The surface covered by the binder was a largely hydrophobic helical face and its neighboring loops, edged with acidic and polar side chains. It belonged to a response regulator from Rhodoblastus, and the sequence used may be one domain of that protein. The binder was a 64-residue minibinder. All structures and binding outcomes here were predicted from models of the interface, not measured.

Target sequence: MARRLLVVDDDPILAFLVAEWLMEIGCEVVGPARSVSAALELVEREGEALDGALLDVALDGEDSYPIADALALYGIPYAFVTGHGIGALAPGYRDAPALTKPFQFEDLQRTIDGLIALRGREKAE

Starting binder: SALAQILERLFKKALRFRPEEVSDSQYAHVASVFENALRTDRDPGDRRLVRRLYREFRERFGPR

The predicted pose of the binder on its target:
């Protein structure tokens, strides 16, 4: 079964590129969601069916941290997409994997491989 | 190649936006993907396509 990856990003061009690259890796794309509220609806609807998520840190003046919190409640691994270094993340989120803009396909693939590995460990109990 | 085809679709998606709607950071990210594709793609036809798309992308969305 293809892994299901939530994408949350309000940049329609980057979200499109990421979605195309995820499909090239062999993933199914959930979203892309362009707002915190839309993303939270998808997390609630999908629940543990999600295998991972990519969260842009800033969503049109909002932070994506509530989405990260919701994913954590379901045990779903996630990575942040950020234009700044890890120091720009809020203190409680600095241990999360981060993908720094600009990135290439190989950077995304490495990030996704890491999320899939984390998900596999959780499901093994 | 899959990369050349993805970049063609990406360019068509970008055409749906006015140049001022594409931020400098969005432009820089997409430009870096084009530049990487030109450095790594070995097929001459794919390279010609990517080069053409990148020229058009720069002309429409590049800094002025």

The binder's first helix lay along target Phe16, Leu17, Glu20 and Trp21, while its second reached the target loop from Lys101 to Gln104. Each variant was built from and compared with the current lead, initially this starting design.

Predicted affinity for the target after L10I/F17Q was greatly reduced. Binder Ile10 still touched target Phe16 and Leu17. In the binder's loop, however, Gln17 reached only target Ile13, whereas the phenylalanine had also covered Pro12. Losing that hydrophobic cover was a plausible cause, though the swaps were not separated.

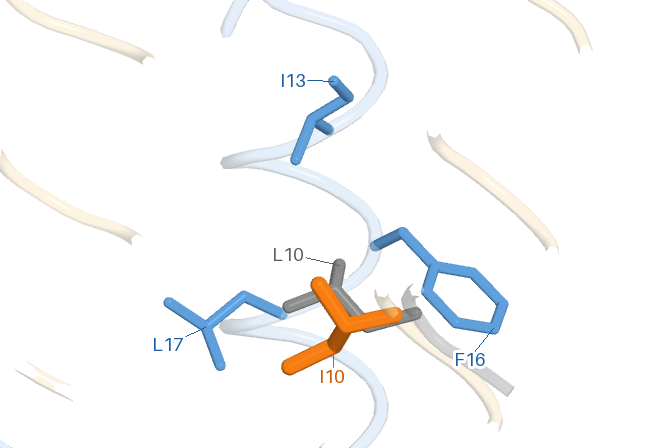
L10I beside target Ile13, Phe16 and Leu17, with the old side chain in gray, the new one in orange and target residues in blue. Each close-up shows one of several predicted models, with close polar atoms joined by dashes; a bond that most other predictions lack is treated as absent in the text.

Checked in silico, K13S/H29L looked like a major downgrade. Binder Lys13 had rested on target Phe16. Binder His29, in the second helix, had nestled among target Leu14, Lys101, Pro102 and Phe103, hydrogen bonding to the Phe103 backbone. Leucine's side chain cannot make that bond, which may have mattered, but the variant could not be placed reliably on the target.

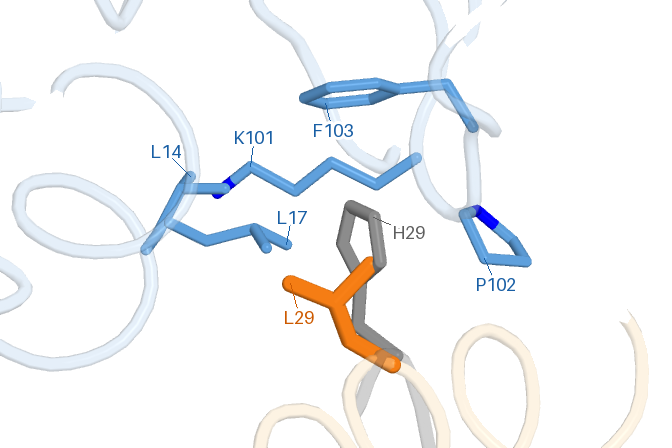
H29L among target Leu14, Leu17, Lys101, Pro102 and Phe103.

Upon K13F/E20R/N36H, the complex was predicted to form much more readily. Binder Phe13 spread over target Pro12, Ile13 and Phe16, where lysine had met only Phe16. Binder His36 kept the contact with target Gln104 and added a hydrogen bond to Glu106, while the binder's loop residue 20 made no lasting contact before or after. The broader nonpolar cover and the new bond could both have contributed. This variant became the current lead, carrying all three swaps forward.

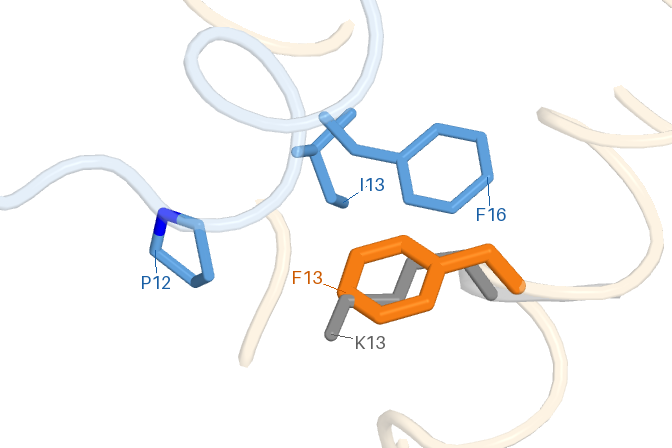
K13F beside target Pro12, Ile13 and Phe16.

L3M/F17S/H36S probably impaired binding, according to the model. Binder Met3 settled against target Trp21, which leucine had only grazed. But binder Ser17 left target Pro12 and Ile13, binder Val22 also lost Ile13, and binder Ser36 just brushed target Gln104, with no bond to Glu106. The small serines seemed unable to replace the rings.

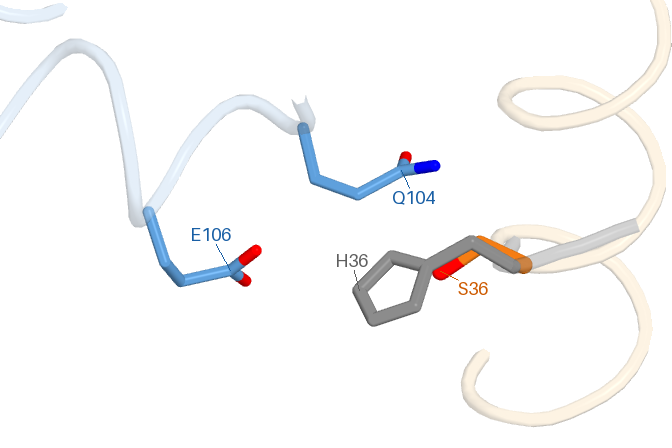
H36S near target Gln104 and Glu106.

Computed affinity after E8A/D41E was essentially unchanged. Neither binder position, one in the first helix and one in a loop, engaged the target steadily with either residue. The swaps were not kept.

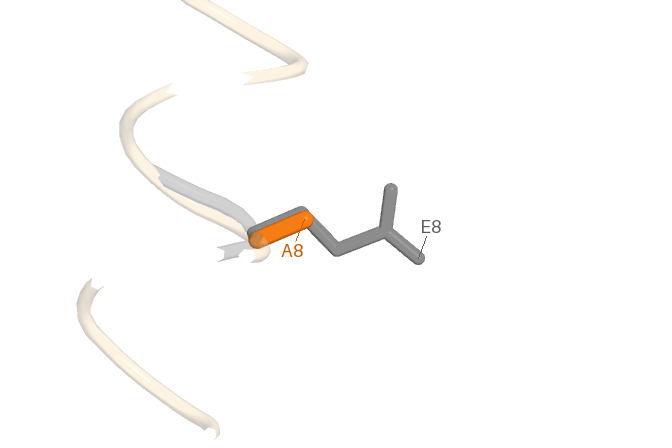
E8A, with no target residue near enough to be drawn.

In silico, F17A/S32N looked like a steep step down. Binder Ala17 gave up the ring's hold on target Pro12 and Ile13. In the second helix, binder Asn32 touched target Pro102 and still bonded to Gln104, but lacked the backbone hydrogen bond that Ser32 had made to it. Binder His36 also lost its bond to target Glu106, so the cost may have come from either region.

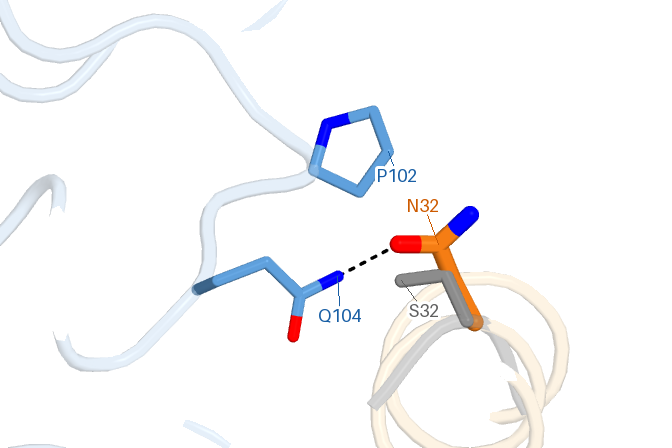
S32N beside target Pro102 and Gln104.

With L10Y/H29W, the modeled complex formed far less readily. No dependable binding arrangement emerged. Both swaps added bulk, at binder position 10 against target Phe16 and Leu17, and at position 29 against target Leu14 and the Lys101 to Phe103 stretch. Crowding was possible, but there were no contacts to confirm it.

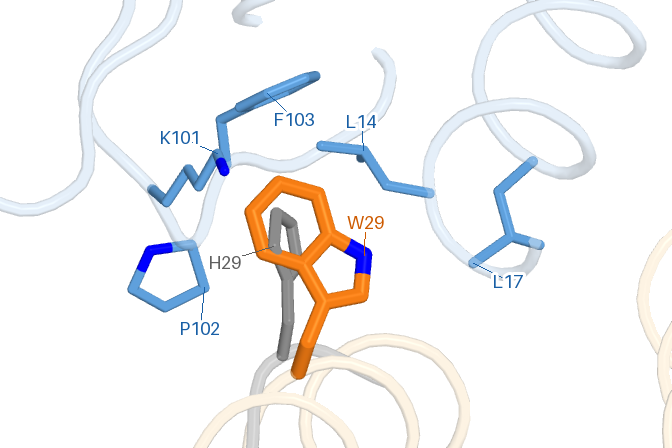
H29W among target Leu14, Leu17, Lys101, Pro102 and Phe103.

R9E/L10G was predicted to impair binding severely. Binder Arg9 had leaned on target Phe16 and formed a salt bridge with target Glu20, which a glutamate would be expected to repel. Glycine at binder position 10 removed the side chain covering target Phe16 and Leu17, and it also tends to destabilize helices. These reasons remained inferences, since the variant's placement was uncertain.

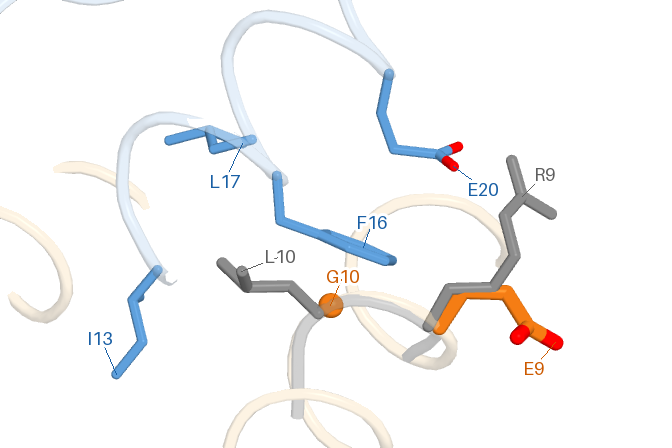
R9E/L10G laid onto the earlier design's pose, with target Ile13, Phe16, Leu17 and Glu20.

Expected affinity after L3Y/I6Y/F13I fell sharply. In the current lead's first helix, Leu3 had skimmed target Trp21, Ile6 had fitted against target Glu20, Trp21 and Glu24, and Phe13 had covered target Pro12, Ile13 and Phe16. The tyrosines may have been too large, or the isoleucine too short, but the model gave no trustworthy complex to inspect.

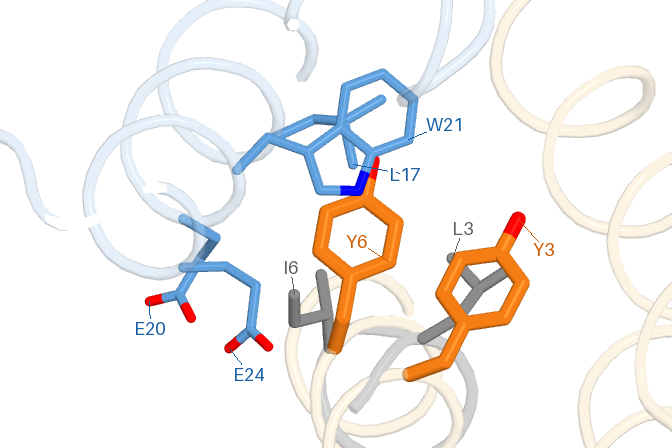
L3Y/I6Y laid onto the earlier design's pose, with target Leu17, Glu20, Trp21 and Glu24.

Checked computationally, I6V/Q26H/H29W looked like a large downgrade. Yet binder Val6 kept the same partners, and binder His26 touched and hydrogen bonded to target Asp11 as glutamine had. Binder Trp29 retained histidine's contacts and reached target Leu17, and binder Arg9 gained a salt bridge to target Glu24. The contacts did not explain this result.

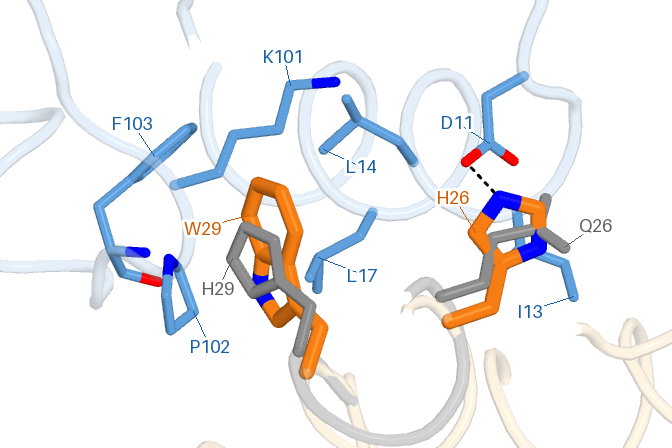
Q26H/H29W with target Asp11, Ile13, Leu14, Leu17, Lys101, Pro102 and Phe103.

Upon I6L/F13V, the complex was predicted to form much less readily. Binder Leu6 traded target Glu24 for Leu17 while staying on Glu20 and Trp21. Binder Val13 reached only target Phe16, losing Pro12 and Ile13, and the bond from binder His36 to target Glu106 disappeared. The shorter reach at position 13 was a likely contributor, though it was not tested alone.

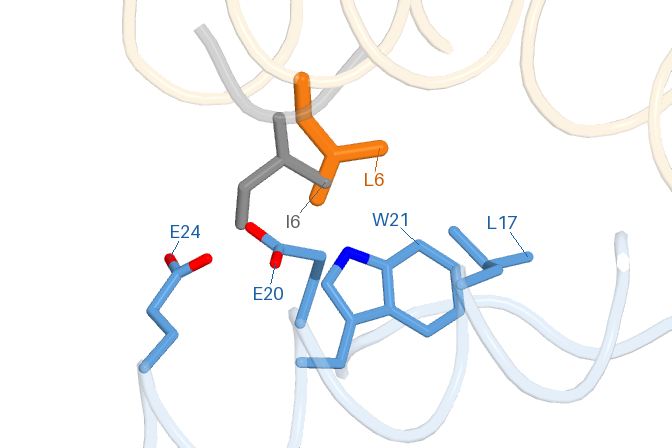
I6L beside target Leu17, Glu20, Trp21 and Glu24.

F13M/H29Y/H36N probably made little difference to modeled binding. Binder Tyr29 reproduced histidine's contacts, including the bond to the target Phe103 backbone. Binder Met13 held target Ile13 and Phe16 but not Pro12, and binder Asn36 held target Gln104 but not Glu106. Elsewhere, binder Phe17 slipped off target Ile13 and binder Ser32 lost its backbone bond to target Gln104, while binder Leu3 gained target Phe105 and binder Gln26 gained target Ile13. Gains and losses may have balanced, and the current lead stayed.

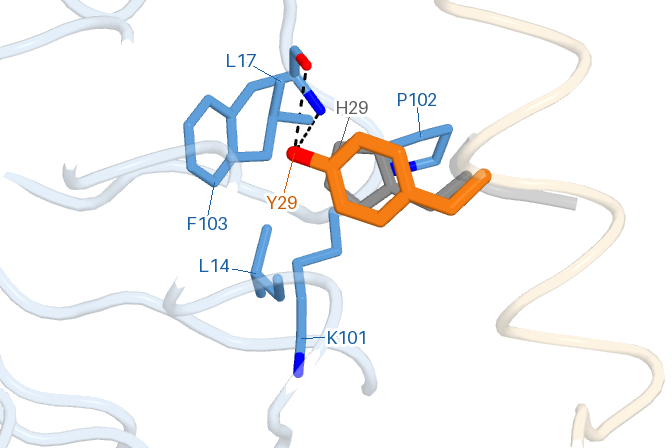
H29Y among target Leu14, Leu17, Lys101, Pro102 and Phe103.

Predicted affinity after Q26D/S32L was reduced. Binder Gln26 had hydrogen bonded to target Asp11, whereas Asp26 put a negative charge beside it, presumably causing repulsion. Binder Leu32 touched target Pro102 and kept the backbone bond to Gln104, but could not supply serine's side-chain bond. Binder His36 also lost its bond to target Glu106.

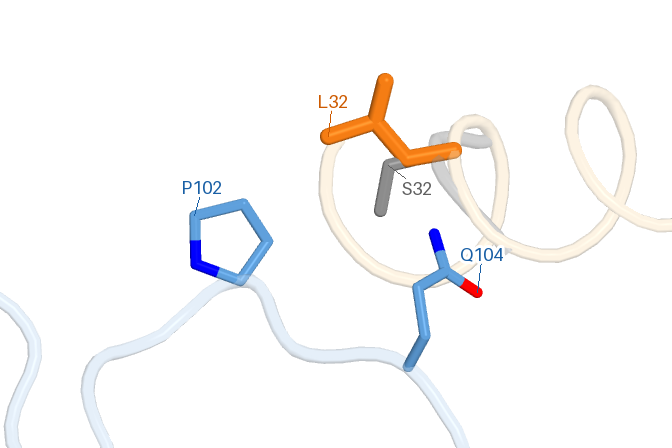
S32L beside target Pro102 and Gln104.

Evaluated in silico, R9Y/S32N looked like a much poorer binder. Tyrosine lacked the charge that had paired binder Arg9 with target Glu20, and asparagine replaced the binder serine bonded to target Gln104. Either could have hurt, but the model did not settle on a credible complex.

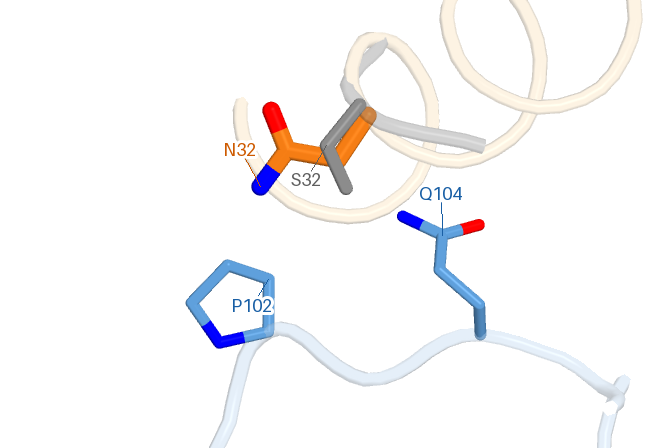
S32N laid onto the earlier design's pose, with target Pro102 and Gln104.

With L3M/P63N, the modeled complex formed more readily. Near the start of the first helix, binder Met3 lay against target Trp21 and Phe105, where leucine had hardly reached Trp21. Binder position 63, in the tail, had no stable target contact with either residue. The fit of a long, flexible side chain against aromatic rings was the likelier explanation, although it was not isolated, and its benefit in L3M/F17S/H36S may have been outweighed by the serines. Both swaps were carried into the current lead.

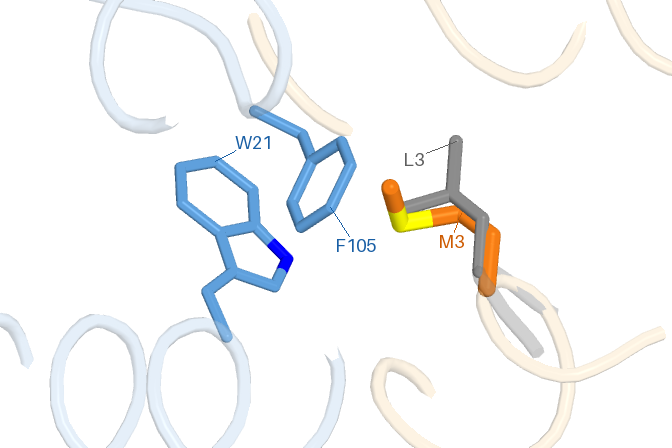
L3M beside target Trp21 and Phe105.

L10F/F17R/H29E was expected to impair binding greatly. It enlarged the binder residue facing target Phe16 and Leu17, put a charge where the binder had covered target Pro12 and Ile13, and replaced the ring bonded to the target Phe103 backbone with a carboxylate. Burying charges is generally costly, but without a reliable bound structure no single cause could be assigned.

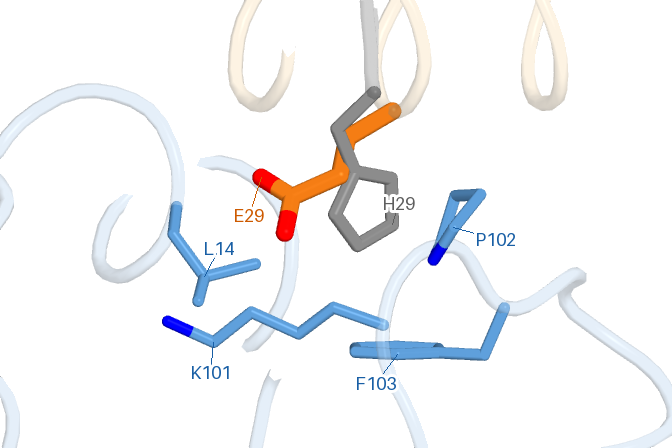
H29E among target Leu14, Lys101, Pro102 and Phe103.

The best design overall carried L3M/K13F/E20R/N36H/P63N. It was predicted to bind far better than the starting design, and its interface was modeled with confidence.

Final binder: SAMAQILERLFKFALRFRPREVSDSQYAHVASVFEHALRTDRDPGDRRLVRRLYREFRERFGNR

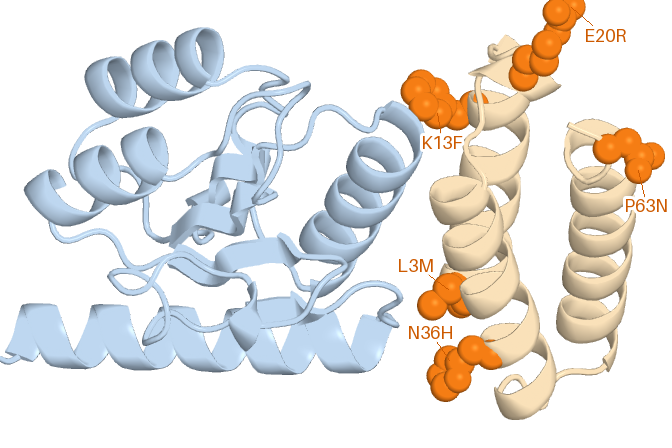
The whole final complex, with the target in pale blue, the binder in pale orange and side chains that differ from the start as orange spheres.

Because every variant combined swaps, the preferences at single positions were inferred. The predictions favored a hydrophobic stripe along the binder's first helix and the following loop: Met3 on target Trp21 and Phe105, Ile6 on target Trp21, Leu10 on target Phe16 and Leu17, and phenylalanines at 13 and 17 over target Pro12 and Ile13. Methionine appeared tolerable at binder position 13. In the second helix, where Val33 also met target Trp21, they favored a hydrogen-bonding ring at position 29, histidine or possibly tyrosine, against the target Phe103 backbone.

Around that core, the predictions favored polar partners: binder Arg9 for target Glu20, Gln26 for target Asp11, Ser32 for target Gln104 and His36 for target Glu106. They went against variants with short side chains at binder position 13, small or polar ones at 17, acidic ones at 9, 26 or 29, or leucine or tryptophan at 29, and against every variant that replaced the binder's Ile6, Arg9, Leu10 or Ser32.